Shaping a nanobody against a Lonsdalea britannica protein

The starting design is a 117-residue nanobody set against an NAD(P)-binding domain-containing protein from Lonsdalea britannica, possibly just one domain of it.

Target: MTKHISLVGVGVLGKAIALRLRQCQYTLSLYNRTASKAEALTGSGVHAVSSLSQLLTRKAPIILICLTDAQATKTLFCTPEIKNKLEECQPLIVNISTIGPQDSQHMEAFFQRHGAHYVEAPFPGAPKARAPANWLAG

Starting binder: QVQLQESGGGLVQAGGSLRLSCAASGSISSIRPVGWYRQAPGKQRELVAVIGEDFEVPADSVKGRFTISRDNAKNTVYLQMDSLRPEDTAVYYCNANNSGGKRGRYWGQGTQVTVSS

Predicted structure:
């Protein structure tokens, strides 16, 4: 069974994670504000989408967030359309960025209020960082 | 639309085990993902573990002690809690956020787990 993961943010860390997941044969949907960064990775089960709305329409059960700060993440997800799609999809949001405790509590409350489950999994040694074991098997 | 009901809580000695059950009113294979949460007195509700079709993710605070699983034939998600500690005392809830409609997350009554020292 092919596992599907969506990734928001294809900067240095996000690209490393996407390449690792591709090696593990995940189906990937990628969104990045600068579209060319996501498009450069397309092929072999990797799809770039042009909006967060399109990303959510693909209904991956896991969405990785690899953005620079909590405010950027809140701003990106805070539209009524995106909130509605989160409630429809009910995904697990994994925030890979390191954020402060207050931002962490606000982020958790935001995603949970809108139907998602939320965890933080910062990667101290990217690209050698570890994802939760069940989606990086080995 | 799926509704979830928690059961299996109780009083247990520290170091003991309990298994909680989360029964779904519809096919659990359409529920994505299901989370177990807990709320101790005076604290915010926190995620304990989450399960989807191809993943299980425990929170750091319970990693190695709690295991989330599911049985699609029974439409049930389980939380196996081992090596219980007094700080695990809380009301435990399961949730997939389609109970009670589209707007906001619905929380049932939960199931009480009390761990005595």
């Amino acid at each position: 069974m092919t596992k599907h993961i969506s990734l928001v943010g294809v900067g240095v860390l996000g690209k490393a994670i996407a390449l690792r997941l591709r090696q593990c044969q995940y189906t990937l949907s990628l969104y990045n504000r600068t579209a060319s960064k996501a498009e450069a990775l397309t092929g072999s089960g990797v799809h770039a989408v042009s909006s967060l709305s399109q990303l959510l329409t693909r209904k991956a059960p896991i969405i990785l967030i690899c953005l620079t700060d909590a405010q950027a993440t809140k701003t990106l997800f805070c539209t009524p359309e995106i909130k509605n799609k989160l409630e429809e999809c009910q995904p697990l949001i994994v925030n890979i960025s390191t954020i402060g405790p207050q931002d962490s509590q606000h982020m958790e409350a935001f995603f949970q209020r809108h139907g998602a489950h939320y965890v933080e999994a910062p990667f101290p040694g990217a690209p050698k960082a570890r994802a939760p074991a069940n989606w990086l098997a080995g | 639309q799926v509704q979830l009901q928690e059961s299996g809580g109780g009083l247990v000695q520290a170091g003991g085990s309990l298994r909680l059950s989360c029964a779904a009113s519809g096919s659990i294979s359409s529920i994505r993902p299901v989370g177990w949460y807990r709320q101790a007195p005076g604290k915010q509700r926190e995620l304990v573990a989450v399960i989807g079709e191809d993943f299980e993710v425990p929170a750091d605070s319970v990693k190695g002690r709690f295991t989330i699983s599911r049985d699609n034939a029974k439409n049930t998600v389980y939380l196996q809690m081992d090596s219980l500690r007094p700080e695990d005392t809380a009301v435990y809830y399961c949730n997939a956020n389609n109970s009670g409609g589209k707007r906001g997350r619905y929380w049932g009554q939960g199931t009480q787990v009390t761990v005595s020292s």

Residues are numbered sequentially along each chain, without an antibody numbering scheme. The binder's P33 in CDR1 and V50 in CDR2 rest on the target's strand residues L92 and H117, and its framework Y37 hydrogen-bonds to H117. CDR2 also reaches the target's M1, K3 and I62, while CDR3 lies along its Q90 and G115. All structures and outcomes here come from comparing computed predictions, and none is measured.

Trial 1 makes the substitutions P33S, E53L and E56G. If tested, they should come out far ahead of the starting design. The binder's E53 touched only the target's M1, whereas L53, in a shifted pose, settles against Y26, P61 and I62, a greasy surface suited to leucine. Its S33 still hydrogen-bonds to the target's H117, though Y37 no longer does, and G56 makes little contact. The substitutions share the credit, and all carry forward in the current lead.

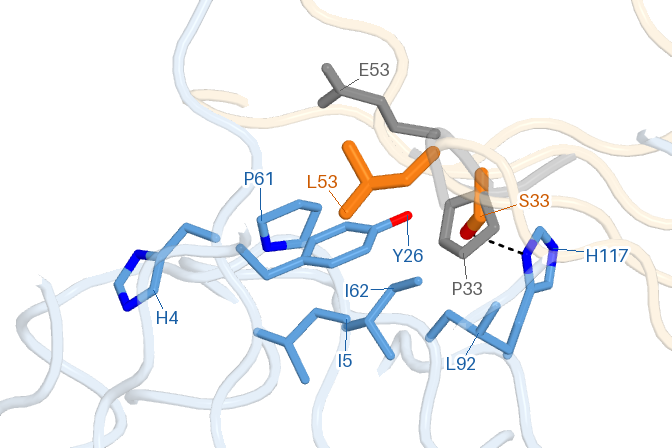
E53L and P33S near the target's Y26, P61, I62, L92 and H117, with the old binder laid onto the new pose, old side chains gray, new ones orange and target residues blue. Each close-up shows one of several predicted models, with close polar atoms joined by dashes; a bond that most other predictions lack is treated as absent in the text.

Trial 2 brings G35T, F55L and G104Y. The thing to know about them is that they greatly weaken the predicted interaction. The binder's F55 lay against the target's I5, L21, Y26 and I62, while its glycines only grazed H117 and Q90. Threonine may crowd the space beside H117, but the variant cannot be placed reliably, so the cause is open.

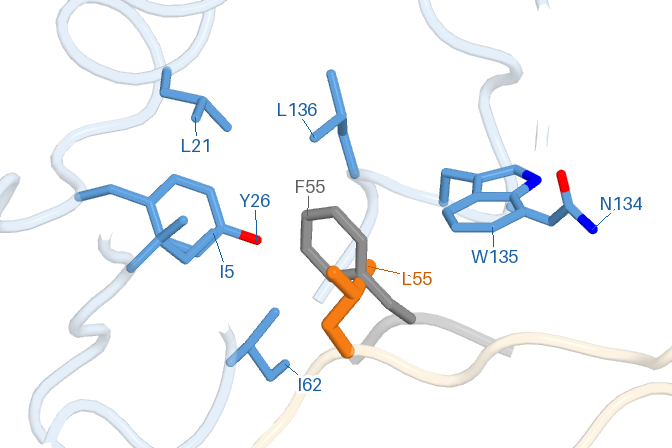
F55L with the target's I5, L21, Y26 and I62.

For G35E, V50D and G100E in trial 3, predicted binding is far lower. No dependable pose emerges. The binder's V50 sat on the target's L92, H117 and V119, where an aspartate would plausibly pay to shed its water. A glutamate at 100 could also be repelled by the target's nearby E88.

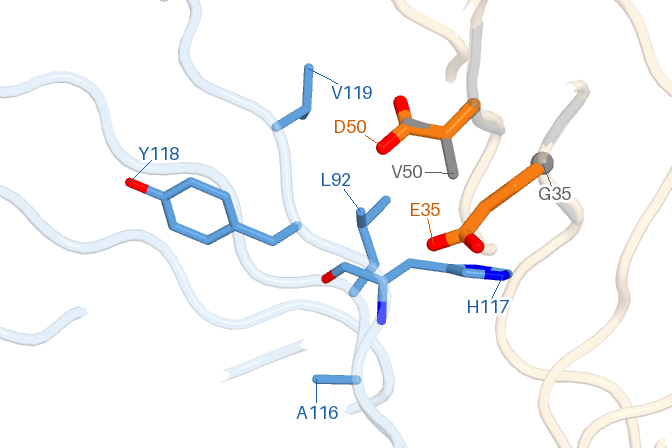
V50D and G35E, laid onto the earlier pose, near the target's L92, H117 and V119.

Given L53N, N98L and R105S in trial 4, predicted binding drops. The pose shifts, and the binder's polar N53 only brushes the target's P61, giving up Y26 and I62. Its S105 loses arginine's contacts with the target's Q112 and G115, and its F55 leaves I5 and Y26. The binder's L98 keeps the backbone hydrogen bond to Q90, so the other two substitutions are likelier causes.

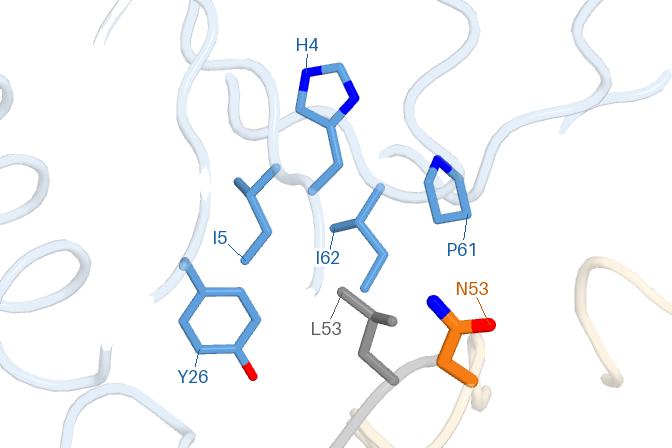
L53N with the target's Y26, P61 and I62.

If trial 5's L53F, D54R and G101D are tested, they should come out far behind the current lead. The binder's D54 formed a salt bridge with the target's K3, and arginine would put like charges together. The ring at 53 may also fit less well than leucine, but the placement is too uncertain to tell.

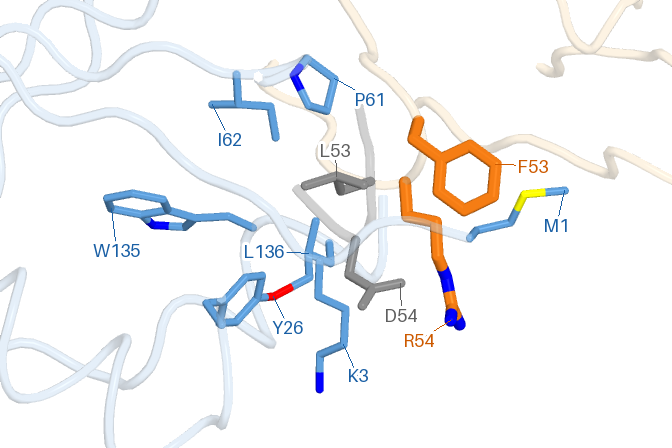
L53F and D54R near the target's K3, Y26, P61 and I62.

In trial 6, the thing to know about R32V, I51V and F55W is that they weaken the predicted interaction. The binder adopts a different pose. Its R32 hydrogen-bonded to the backbone of the target's K59, A60 and C89, which valine's side chain cannot do, and V32 simply leans on Q90. Its W55 lies on the target's T2 and P61, perhaps too bulky for phenylalanine's old site, while V51 loses a faint touch on L92.

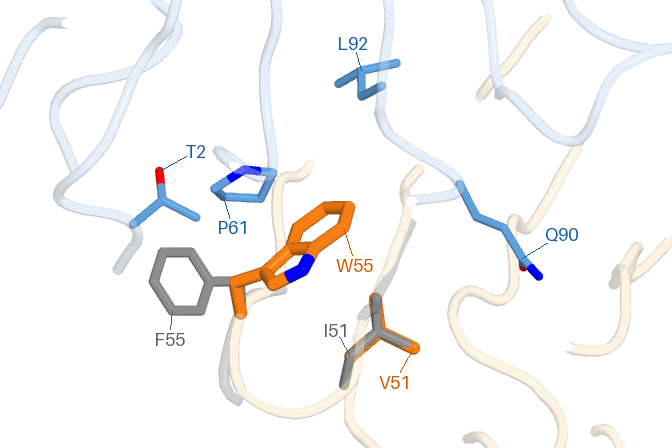
F55W and I51V near the target's T2, P61 and L92, with the old binder laid onto the new pose.

For trial 7's R32D, G35P and G100A, expected binding is much lower. The complex is poorly defined. Aspartate at binder position 32 cannot donate hydrogen bonds to the target's backbone carbonyls as arginine can. Proline at 35 may also distort the binder's own strand near the target's H117.

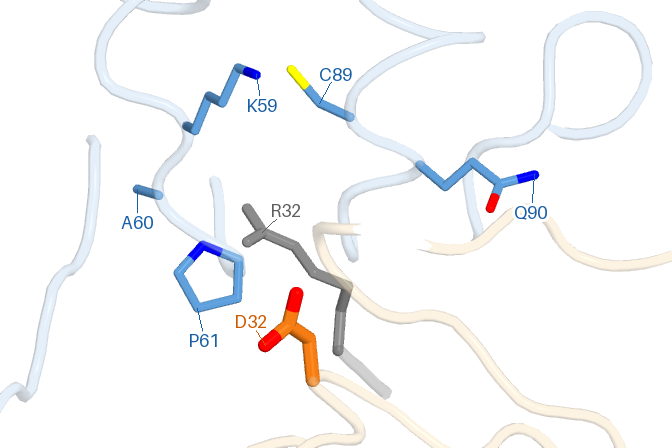
R32D with the target's K59, A60, P61 and C89.

Modelled binding, given G52L, N97L and G104L in trial 8, drops steeply. The binder's N97 hydrogen-bonded to the backbone of the target's Q90 and G115, and leucine has no polar group to do so. Leucine at 52 also adds bulk beside the target's I62 and L92. Neither explanation can be checked, since no trustworthy pose results.

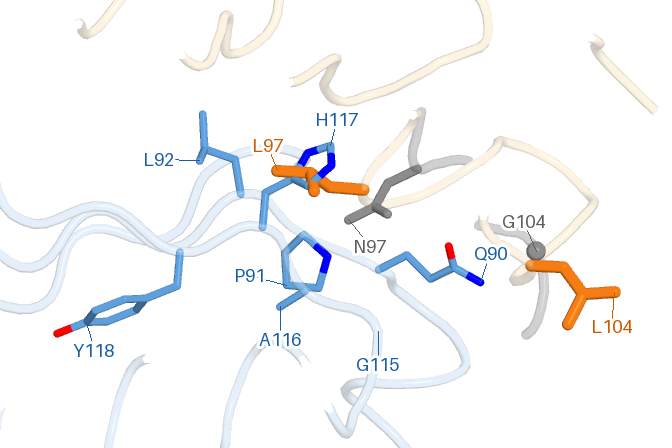
N97L and G104L, laid onto the earlier pose, near the target's Q90, G115 and H117.

If I51V, F55I and G104Y from trial 9 are tested, they should come out ahead of the current lead. The binder's I55 keeps the target's Y26 and I62 but gives up I5 and L21, and neither V51 nor Y104 makes much contact. A backbone hydrogen bond to the target's Q90 passes from the binder's G101 to K102. These contacts do not explain the gain, though they suggest that position 55 needs no ring. All three substitutions carry forward.

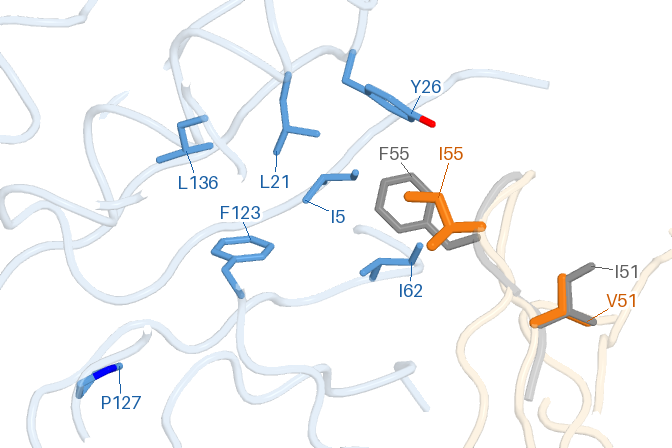
F55I and I51V, with the target's I5, L21, Y26 and I62.

The thing to know about trial 10's G52L, L53K and N98I is that they sharply weaken the modelled interaction. The binder finds no convincing placement. Its L53 lay against the target's K3, Y26, P61 and I62, so lysine would bring a charge onto a largely nonpolar patch, next to another lysine. G52L, shared with trial 8, is also a suspect.

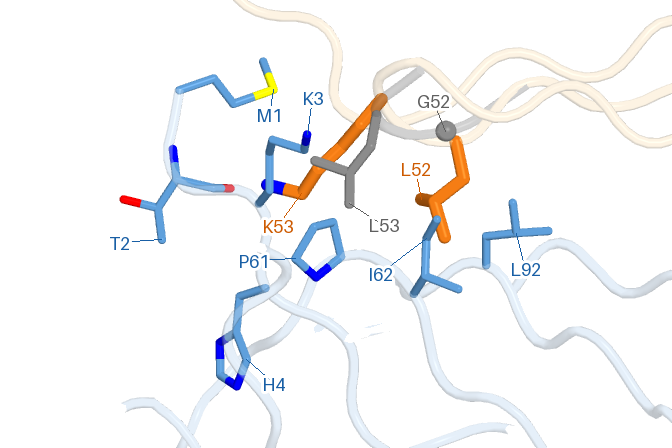
L53K and G52L, laid onto the earlier pose, near the target's K3, P61, I62 and L92.

For R32Y, A96T and N97T in trial 11, predicted binding is far lower. The binder's Y32 keeps the target's P61 but loses arginine's hydrogen bonds to the backbone. Its T97 still bonds to the target's Q90 but no longer to G115, and T96 only skims H117. The binder's N95 and N98 also lose their bonds to H117 and Q90. Although its Y37 regains one to H117, the thinner network probably accounts for the decline.

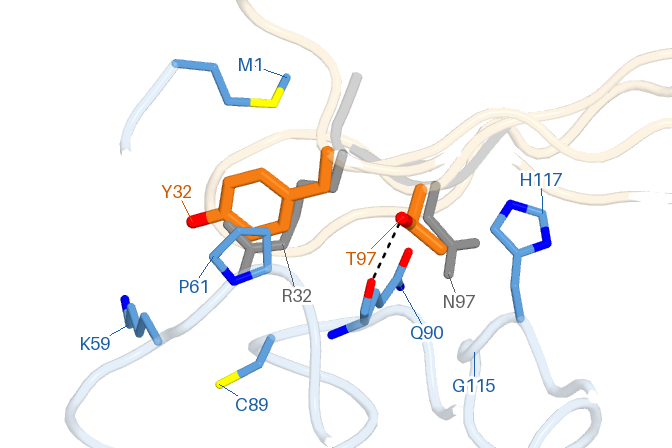
N97T and R32Y with the target's K59, P61, C89, Q90 and G115.

Given I55S, Y104F and R105A in trial 12, expected binding drops a long way. The pose is unresolved. Serine at binder position 55 would offer the target's Y26 and I62 little nonpolar surface, and alanine at 105 is probably too short to reach its Q112. The binder's Y104 had no lasting contact to lose.

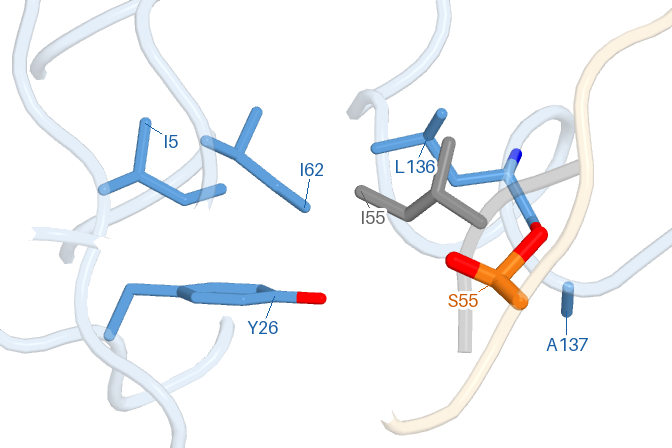
I55S with the target's Y26 and I62.

If trial 13's R32N, V51I and Y104G are tested, they should come out ahead of the current lead. The binder's N32 stays on the target's P61 and bonds to the backbone of C89 and Q90, letting go of K59 and A60. A short amide thus seems able to stand in for arginine. The restored I51 and G104 make little direct contact, but the binder's G100 and G101 gain backbone hydrogen bonds with the target's E88 and Q90, while its I55 leaves Y26. The three carry forward, with no one of them isolated as the cause.

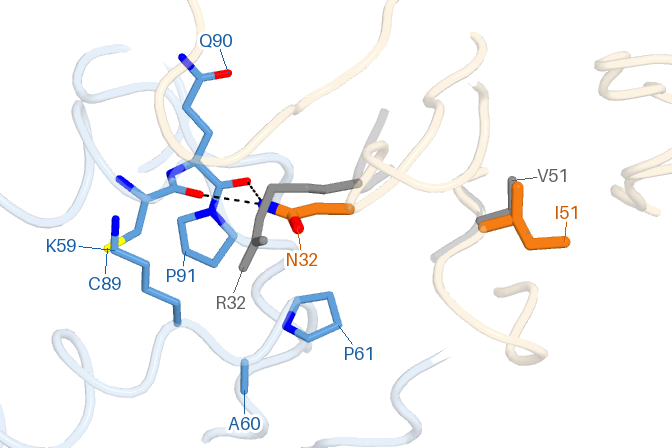
R32N and V51I, with the target's K59, P61, C89 and Q90.

In trial 14, the thing to know about S33E, D54Y and G100D is that they greatly weaken the predicted interaction. No reliable arrangement appears. Tyrosine at binder position 54 forfeits the salt bridge to the target's K3, glutamate at 33 may crowd its L92 and H117, and aspartate at 100 would sit beside its acidic E88.

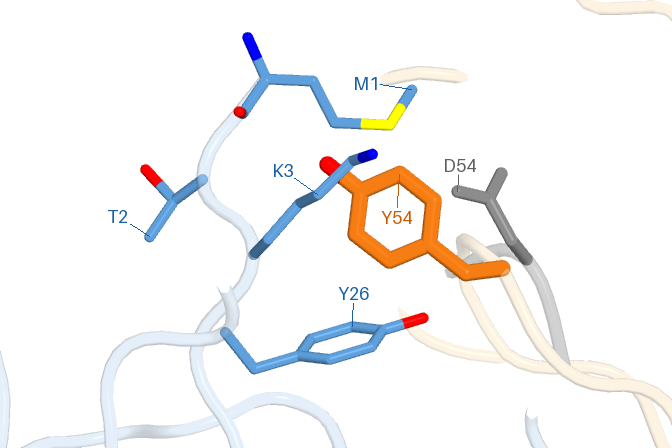
D54Y, laid onto the earlier pose, near the target's M1, K3 and Y26.

For V34T, V50W and G100R in trial 15, computed binding is much lower. The docking is again uncertain. Tryptophan may overfill the binder's V50 site on the target's L92, H117 and V119. Arginine might seem a good partner for the target's E88, but the binder's G100 bonded to it backbone to backbone, which may depend on glycine's flexibility.

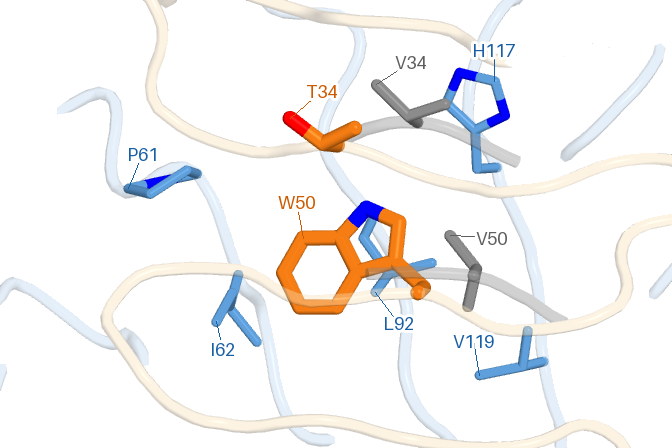
V50W and V34T near the target's L92, H117 and V119.

Predicted binding, given I51F, L53A and S99A in trial 16, drops sharply. The binder's A53 keeps the target's I5 and P61 and makes a backbone hydrogen bond to Y26, but loses leucine's packing on K3, Y26 and I62. Its A99 lacks the hydroxyl that bonded to the target's C89 backbone, and F51 adds no real contact. The binder's R103 and R105 also lose their links to the target's E87 and A116, so both CDR2 and CDR3 appear to loosen.

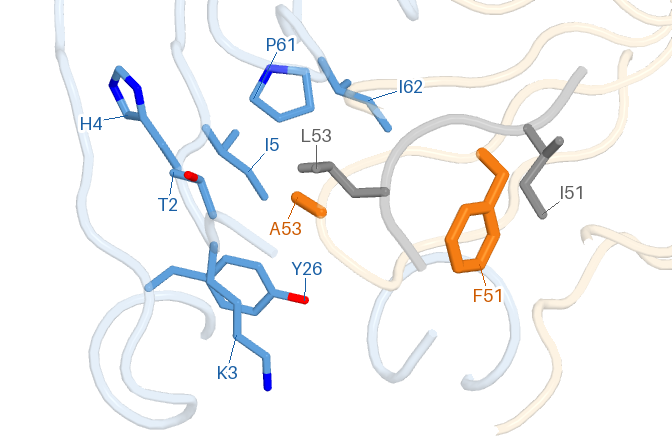
L53A and I51F, with the target's K3, I5, Y26, P61 and I62.

If N95S, N97D and R105V from trial 17 are tested, they should come out far behind the current lead. The binder cannot be positioned with confidence. Its N95 bonded to the target's H117, its N97 to the backbone of Q90, P91 and G115, and its R105 to the backbone of A116. Serine may fall short, while aspartate and valine lack the side-chain donors that backbone carbonyls need.

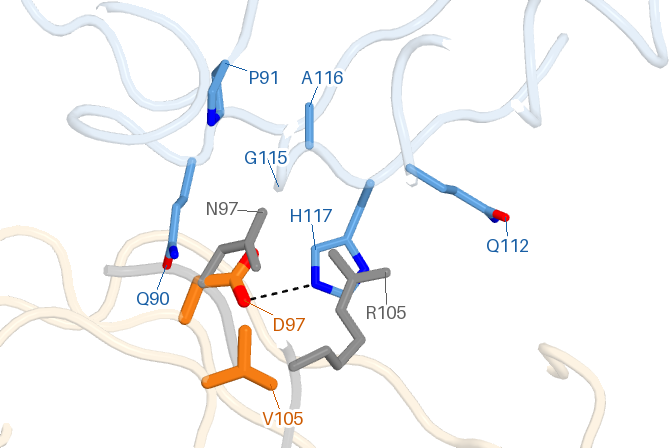
N97D and R105V with the target's Q90, P91, G115, A116 and H117.

The best design overall comes from trial 13 and differs from the start by R32N, P33S, E53L, F55I and E56G. It has a confidently modelled interface and is predicted to bind far better than the starting design.

Final binder: QVQLQESGGGLVQAGGSLRLSCAASGSISSINSVGWYRQAPGKQRELVAVIGLDIGVPADSVKGRFTISRDNAKNTVYLQMDSLRPEDTAVYYCNANNSGGKRGRYWGQGTQVTVSS

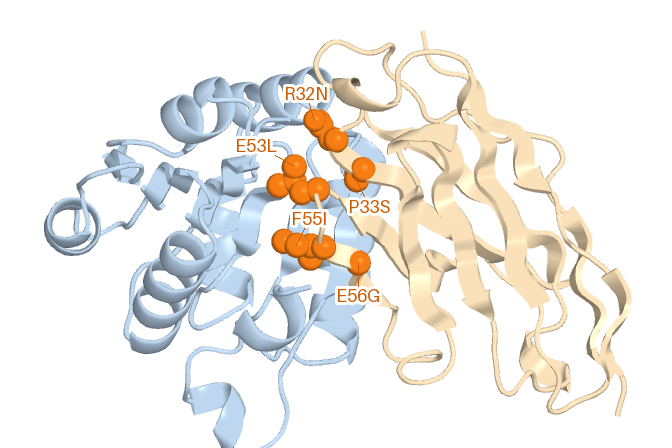
The whole final complex, target pale blue and binder pale orange, with side chains that differ from the start as orange spheres.

The predictions favor medium-sized nonpolar side chains in CDR2: the binder's L53 on the target's I5, Y26, P61 and I62, its I55 on I62 and W135, and its V50 on L92, H117 and V119. Beside them, they favor an acidic D54 facing the target's K3.

Elsewhere they favor hydrogen bonding. The binder's S33 and N95 engage the target's H117, while its N32, N97, S99 and R105 reach exposed backbone from C89 to P91 and at G115 and A116. Its G100 and G101 let the CDR3 backbone bond to the target's E88 and Q90, and its R103 pairs with E87.

They disfavor charged, polar, very small or very bulky replacements at the binder's nonpolar positions, loss of the acid at 54 or the donors at 32, 97 and 105, and replacement of the glycines at 35, 52 and 100. Because every substitution was tried alongside others, these preferences remain inferences from combinations.